Engineer: The target is cytochrome c oxidase assembly factor 6 from Saccharomycetales: MGLFSSSSGADESAVQHPPKRGKRKECWDSRDKFFACLTANNIDNSLDPKSEDKVKTQCGDLRQDFEGKCVESWVKYFQEKRFADLKRARYIEKLESEGAQPLPFKLDNSRR

The starting design is a 64-residue minibinder: QPRPGDKRLVRIEGENYVIDIYQNKIVPEWVQILFRNLKTGIEIKGYTPKSAAKEAVRRLIESQ

In silico complex, binder last:
């Protein structure tokens, strides 16, 4: 079985594959189902140890499916990004509800 | 006006305006800018990435 590059170490992440197109879709679909479950259960940070019990109880089967269909580095990345995006969106939404607007207002010059 | 997690980084006072800039510890890459023109009473509340805050402040001052 010749394989190759075995000298290293940490690359299980990337490498392993070039997932085929269908495999990436399986990863994304399972991610989206898991994330919908998190949202329905008001779980903001699925990687927070304080949320672990709730994630496991309410969304554990979907989490296992997601973890089985996506490489581990992407499993972590998608969850981190979800939480970061939620925090940012909520902070901006709150500022806008208090009358704030984006600055500089820019340049939508394309309209001008 | 601070909120949980917001901290005023700086107040800039000119002859006819006051600008306060706040940063939230949980979303520290963004700041809120509160500008008040003391002659006209106009108030502008805005937000921007922290990295763009200096330019945004400069434009607010120049637009007055």

How does it sit on the target?

Analyst: It has no reliably predicted placement. All structures here are computed rather than measured, as is every verdict on whether a mutation helps, hurts or makes no difference. Each mutant is built on the best design so far, the template, and compared with it.

Engineer: What does R3G do in the binder's opening loop?

Analyst: It is predicted to boost binding and becomes the template. The binder now has a defined placement, with G3 grazing target K94. Removing a positive charge near that lysine may ease repulsion, though the arginine's contacts are unknown.

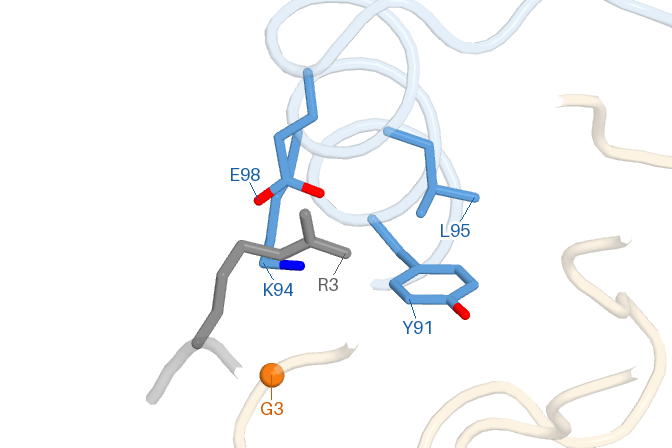
R3G is shown with the old side chain gray, the new residue orange, and target Y91, K94, L95 and E98 blue. Each close-up shows one of several predicted models, with close polar atoms joined by dashes; only those that persist from model to model count as bonds in the text.

Engineer: And T48Y, in the fourth strand?

Analyst: It scores below the template. Threonine rests against target L103, whereas the mutant cannot be placed reliably. An aromatic ring may be too bulky there.

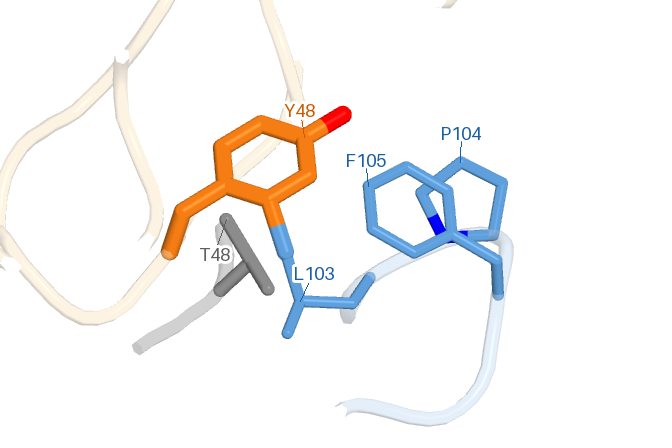
T48Y is shown beside target L103, P104 and F105.

Engineer: What about T48A?

Analyst: It scores about level, so T48 stays. Alanine only brushes target L103, suggesting that threonine's closer packing contributes little.

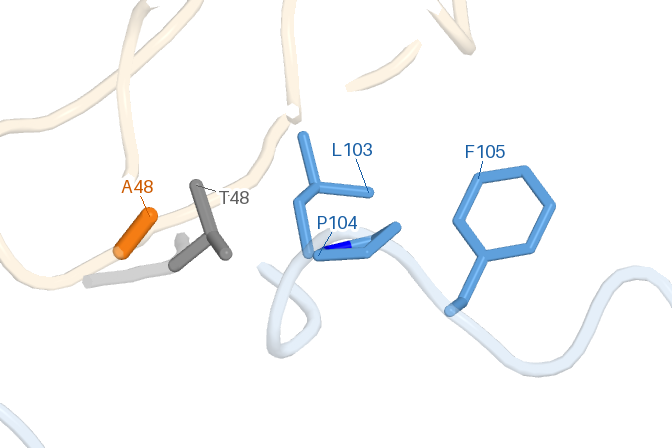
T48A is shown with target L103, P104 and F105.

Engineer: How does the loop mutation D6Y fare?

Analyst: It is computed to be strongly unfavorable. Aspartate hydrogen-bonds to target Y91, and with tyrosine the binder's position becomes uncertain. A large ring probably cannot reproduce that short polar link.

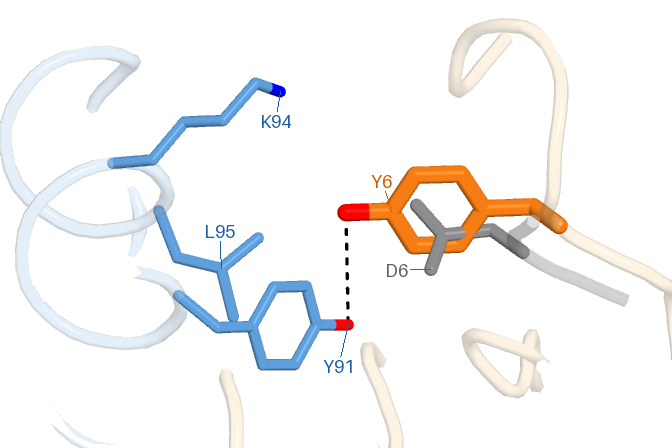
D6Y appears near target Y91, K94 and L95.

Engineer: What about P49Y/E55W/E62H, spanning the fourth strand and the helix?

Analyst: That mutant is predicted to diminish binding and has no dependable placement. Binder P49 and E55 have no lasting target contacts, and E62 only skims target R111, so the contacts neither explain the loss nor single out a mutation.

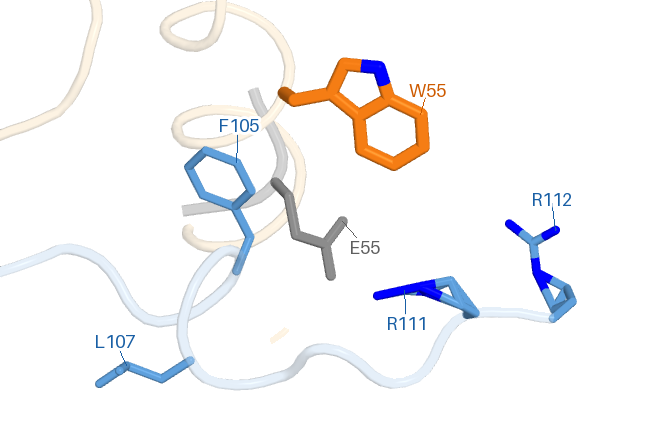
E55W is shown with target F105, L107, R111 and R112.

Engineer: And Q1P, at the binder's tip?

Analyst: Predicted binding is essentially unchanged, and the template stays. A faint contact with target E98 disappears, as does binder Q32's packing against target L95, at no evident cost.

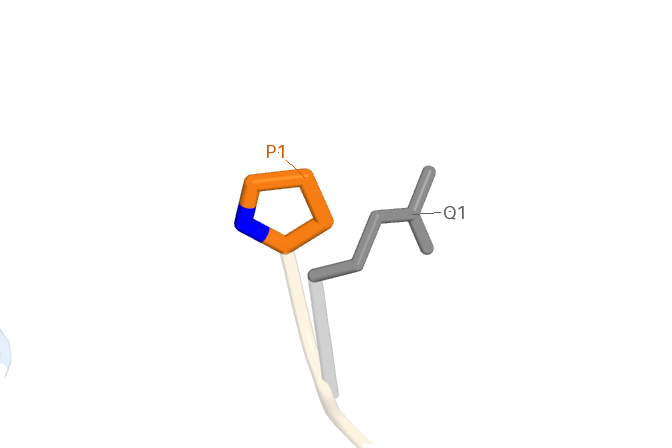
Q1P is shown with no target residue close enough to draw.

Engineer: What happens with Y47W, in the fourth strand?

Analyst: It scores far below the template. Tyrosine lies against target I92, L95, E96, A100, Q101 and P102. It also hydrogen-bonds to E96 and pairs backbone to backbone with target Q101 and L103. The mutant has no trustworthy placement, so this template may not accommodate the larger ring.

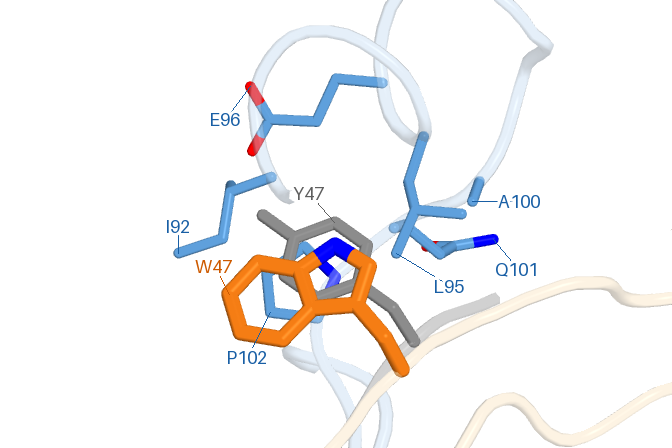
Y47W appears among target I92, L95, E96, A100, Q101 and P102.

Engineer: And V27I, in a loop?

Analyst: It is expected to reduce affinity. Valine nestles against K87, R88 and Y91 on the target helix, while isoleucine leaves the complex uncertain. The fit may be too snug for an extra carbon.

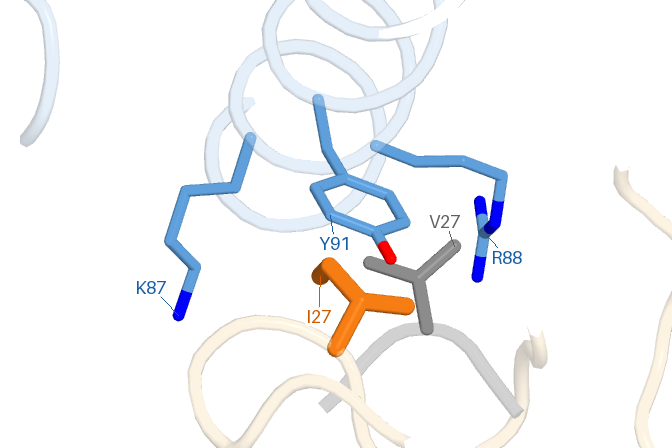
V27I is shown beside target K87, R88 and Y91.

Engineer: What does L38K do, in another loop?

Analyst: It is computed to be neutral and is not kept. Neither residue holds a target contact, which may be why the added charge matters little.

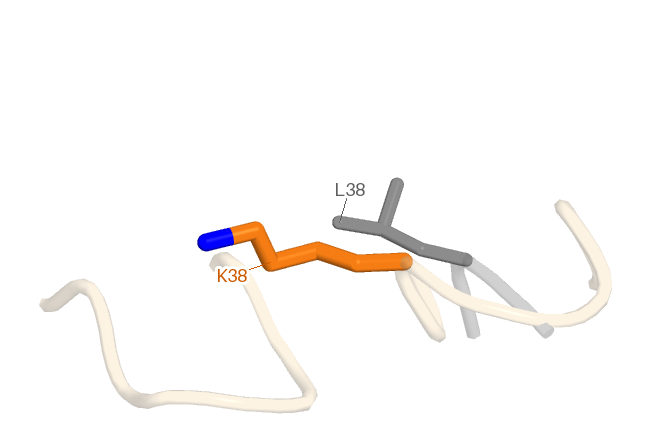
L38K is shown with no target residue in drawing range.

Engineer: How about the loop mutation N24M?

Analyst: It is predicted to diminish binding sharply. Asparagine sits against target Y91, and the longer, nonpolar methionine leaves the binder without a clear position.

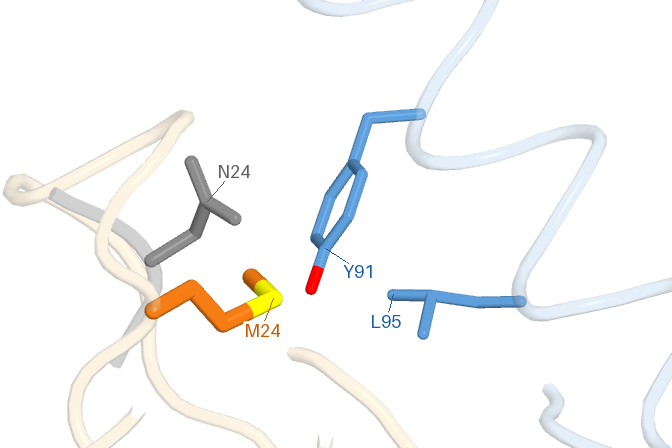
N24M appears with target Y91 and L95.

Engineer: What about Q1M/A56M/R59D, at the tip and in the helix?

Analyst: The combination is computed to be very unfavorable, with no reliable complex. In the template, Q1 grazes target E98, A56 grazes target L103 and P104, and R59 leans on that same proline. Crowding at binder position 56 or charge reversal at 59 could be responsible, but neither is isolated.

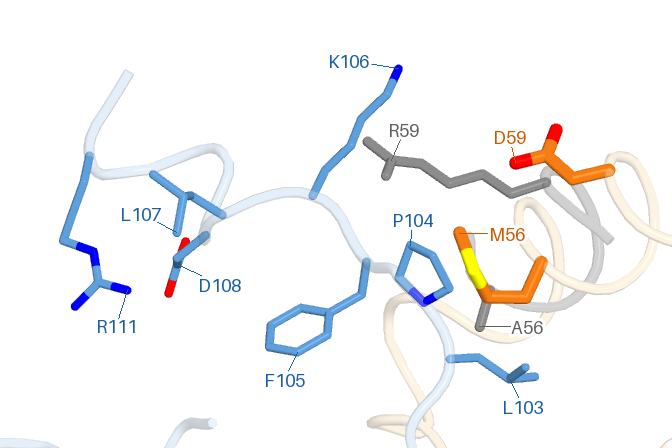
A56M and R59D are shown with target L103 through D108 and R111.

Engineer: Back in the loop, what does N24V do?

Analyst: It scores far below the template. Asparagine's packing against target Y91 again gives way to an uncertain placement. Since both long and short hydrophobic replacements fare badly, asparagine's polarity or backbone preferences may support this loop.

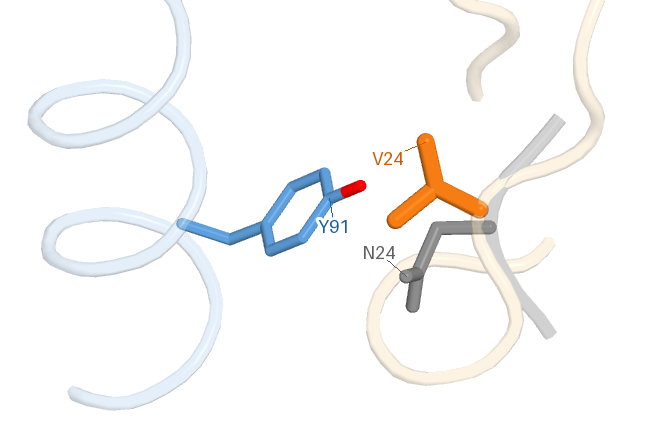
N24V is shown beside target Y91.

Engineer: And W30V, in the third strand?

Analyst: It is expected to enhance affinity greatly and becomes the template. Tryptophan contacts target R88 and I92, whereas valine contacts R88 and Y91. Binder E29 also gains a salt bridge with target R88. The smaller side chain plausibly lets this stretch settle against the target helix.

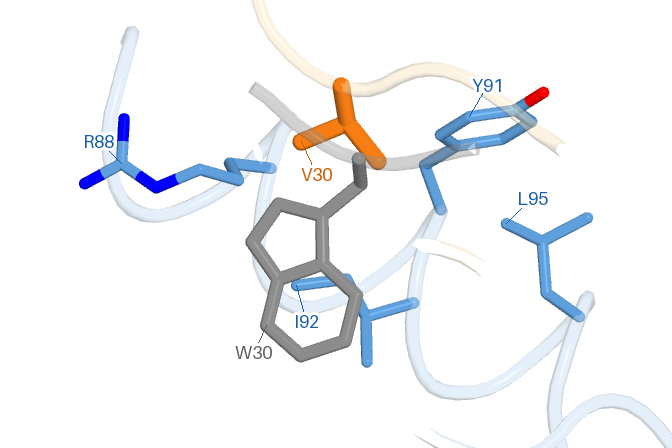
W30V appears with target R88, Y91, I92 and L95.

Engineer: What about A52E, in the helix?

Analyst: It scores level with the template and is not kept. Neither residue has a steady target partner. Binder R59 gains a salt bridge to target D108, without a clear predicted benefit.

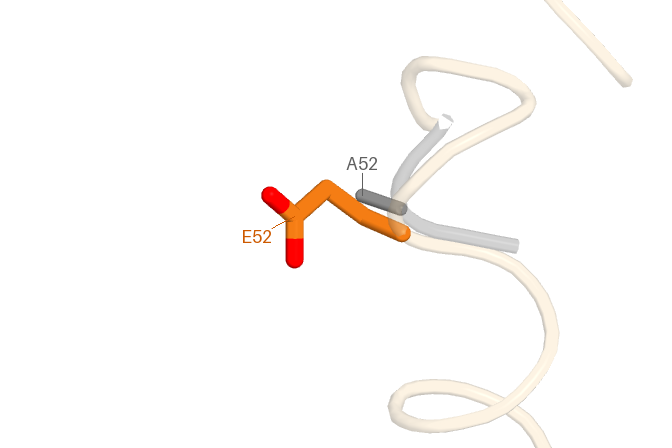
A52E is shown with no target residue near enough to include.

Engineer: How does Q23E/I26E/V30I fare, across the second strand, loop and third strand?

Analyst: Expected affinity hardly changes, so the template stands. Binder position 23 still lacks a steady contact, and 26 still only skims target K87. I30 meets target R88 and Y91 as valine does, suggesting that either branched side chain fits.

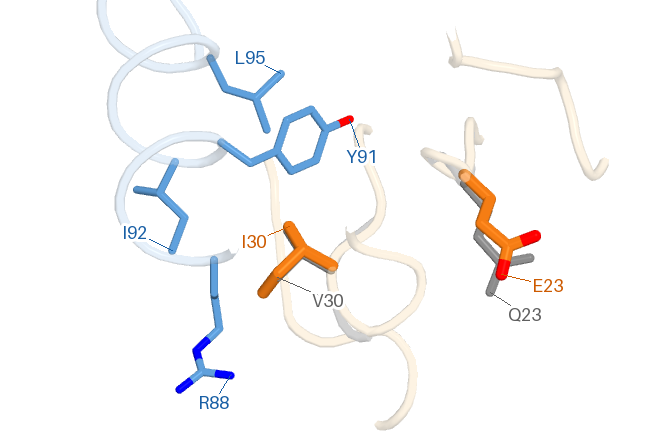
V30I and Q23E are shown with target R88, Y91, I92 and L95.

Engineer: And V27R/E29D/L60V, in the loop and helix?

Analyst: That mutant is predicted to diminish binding severely and cannot be placed with confidence. In the template, V27 lies against target K87, R88 and Y91, E29 forms the salt bridge to R88, and L60 brushes target L103 and L107. Arginine may be repelled by the basic patch, and aspartate may be too short for the bridge, but their effects cannot be separated.

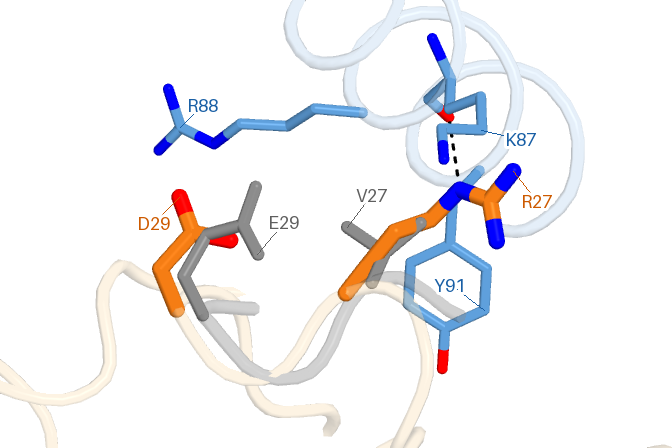
V27R and E29D appear beside target K87, R88 and Y91.

Engineer: What does Q32L do in the third strand?

Analyst: It is computed to be about neutral and is not kept. Leucine rests on target L95 just as glutamine does, and binder D6 gains packing against target Y91.

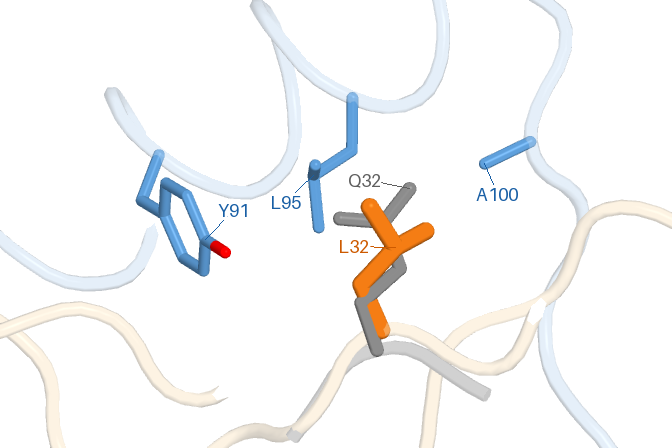
Q32L is shown with target Y91, L95 and A100.

Engineer: And Y47S, in the fourth strand?

Analyst: It is expected to reduce affinity greatly, and the placement becomes unreliable. Serine could in principle keep the backbone pairing, so the likelier loss is the ring's broad packing around target I92, L95 and P102, along with its hydrogen bond to E96.

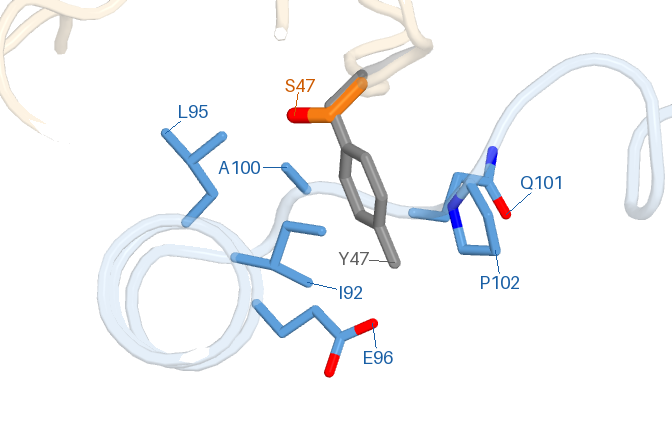
Y47S, laid onto the template's pose, is shown with target I92, L95, E96, A100, Q101 and P102.

Engineer: What about I26E/Q32L/Y47W, in the loop and the third and fourth strands?

Analyst: It scores above the template and replaces it. E26 forms a salt bridge with target K87, which isoleucine only grazes, and L32 keeps the contact with target L95. W47 retains tyrosine's hydrogen bonds and its packing, except against target Q101. Binder D6 and V30 gain packing against target Y91 and I92 respectively, while binder R59 shifts from target P104 to L107.

Y47W alone is computed to be very unfavorable on the earlier template, so its effect appears to depend on context, perhaps on W30V or its companions here. No single mutation can take the credit.

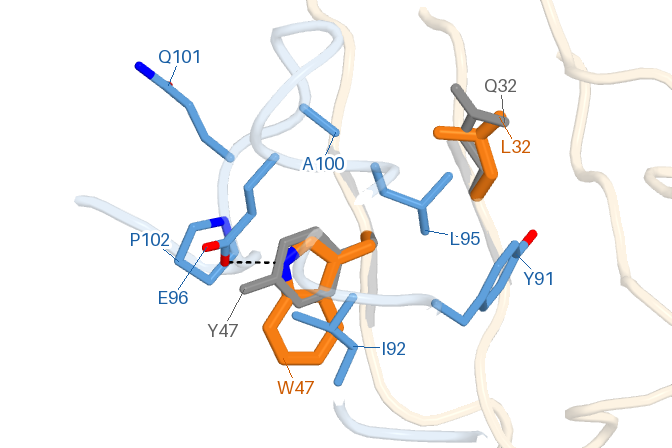
Y47W and Q32L appear with target Y91, I92, L95, E96, A100, Q101 and P102.

Engineer: Which design is best overall?

Analyst: The one carrying R3G/I26E/W30V/Q32L/Y47W, which scores far above the start and has a confidently predicted interface: QPGPGDKRLVRIEGENYVIDIYQNKEVPEVVLILFRNLKTGIEIKGWTPKSAAKEAVRRLIESQ

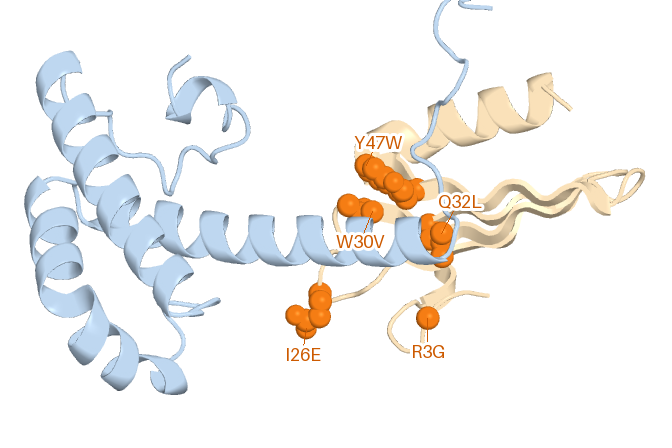
The final complex shows the target in pale blue and the binder in pale orange, with side chains that differ from the start as orange spheres.

Engineer: What does this target want from a binder?

Analyst: The predictions favor a hydrogen-bonding aromatic at binder position 47, covering target I92, L95, A100 and P102 and reaching E96. Binder K45 and W47 supply backbone pairing with the target loop at Q101 and L103. Nearby, binder I33 and A56 rest on target L103, binder L32 meets target L95, and binder R59 hydrogen-bonds to the backbone of target L107.

Along the target helix, they favor compact hydrophobic residues at binder positions 27 and 30, with glutamates at 26 and 29 facing target K87 and R88. Small polar D6 and N24 on the binder suit target Y91, and glycine is preferred to arginine at binder position 3.

On the binder, they argue against tyrosine at 6 or 48, hydrophobic replacements at 24, enlarging 27, tryptophan at 30 and serine at 47. Tryptophan at 47 needs to be judged together with the rest of the design.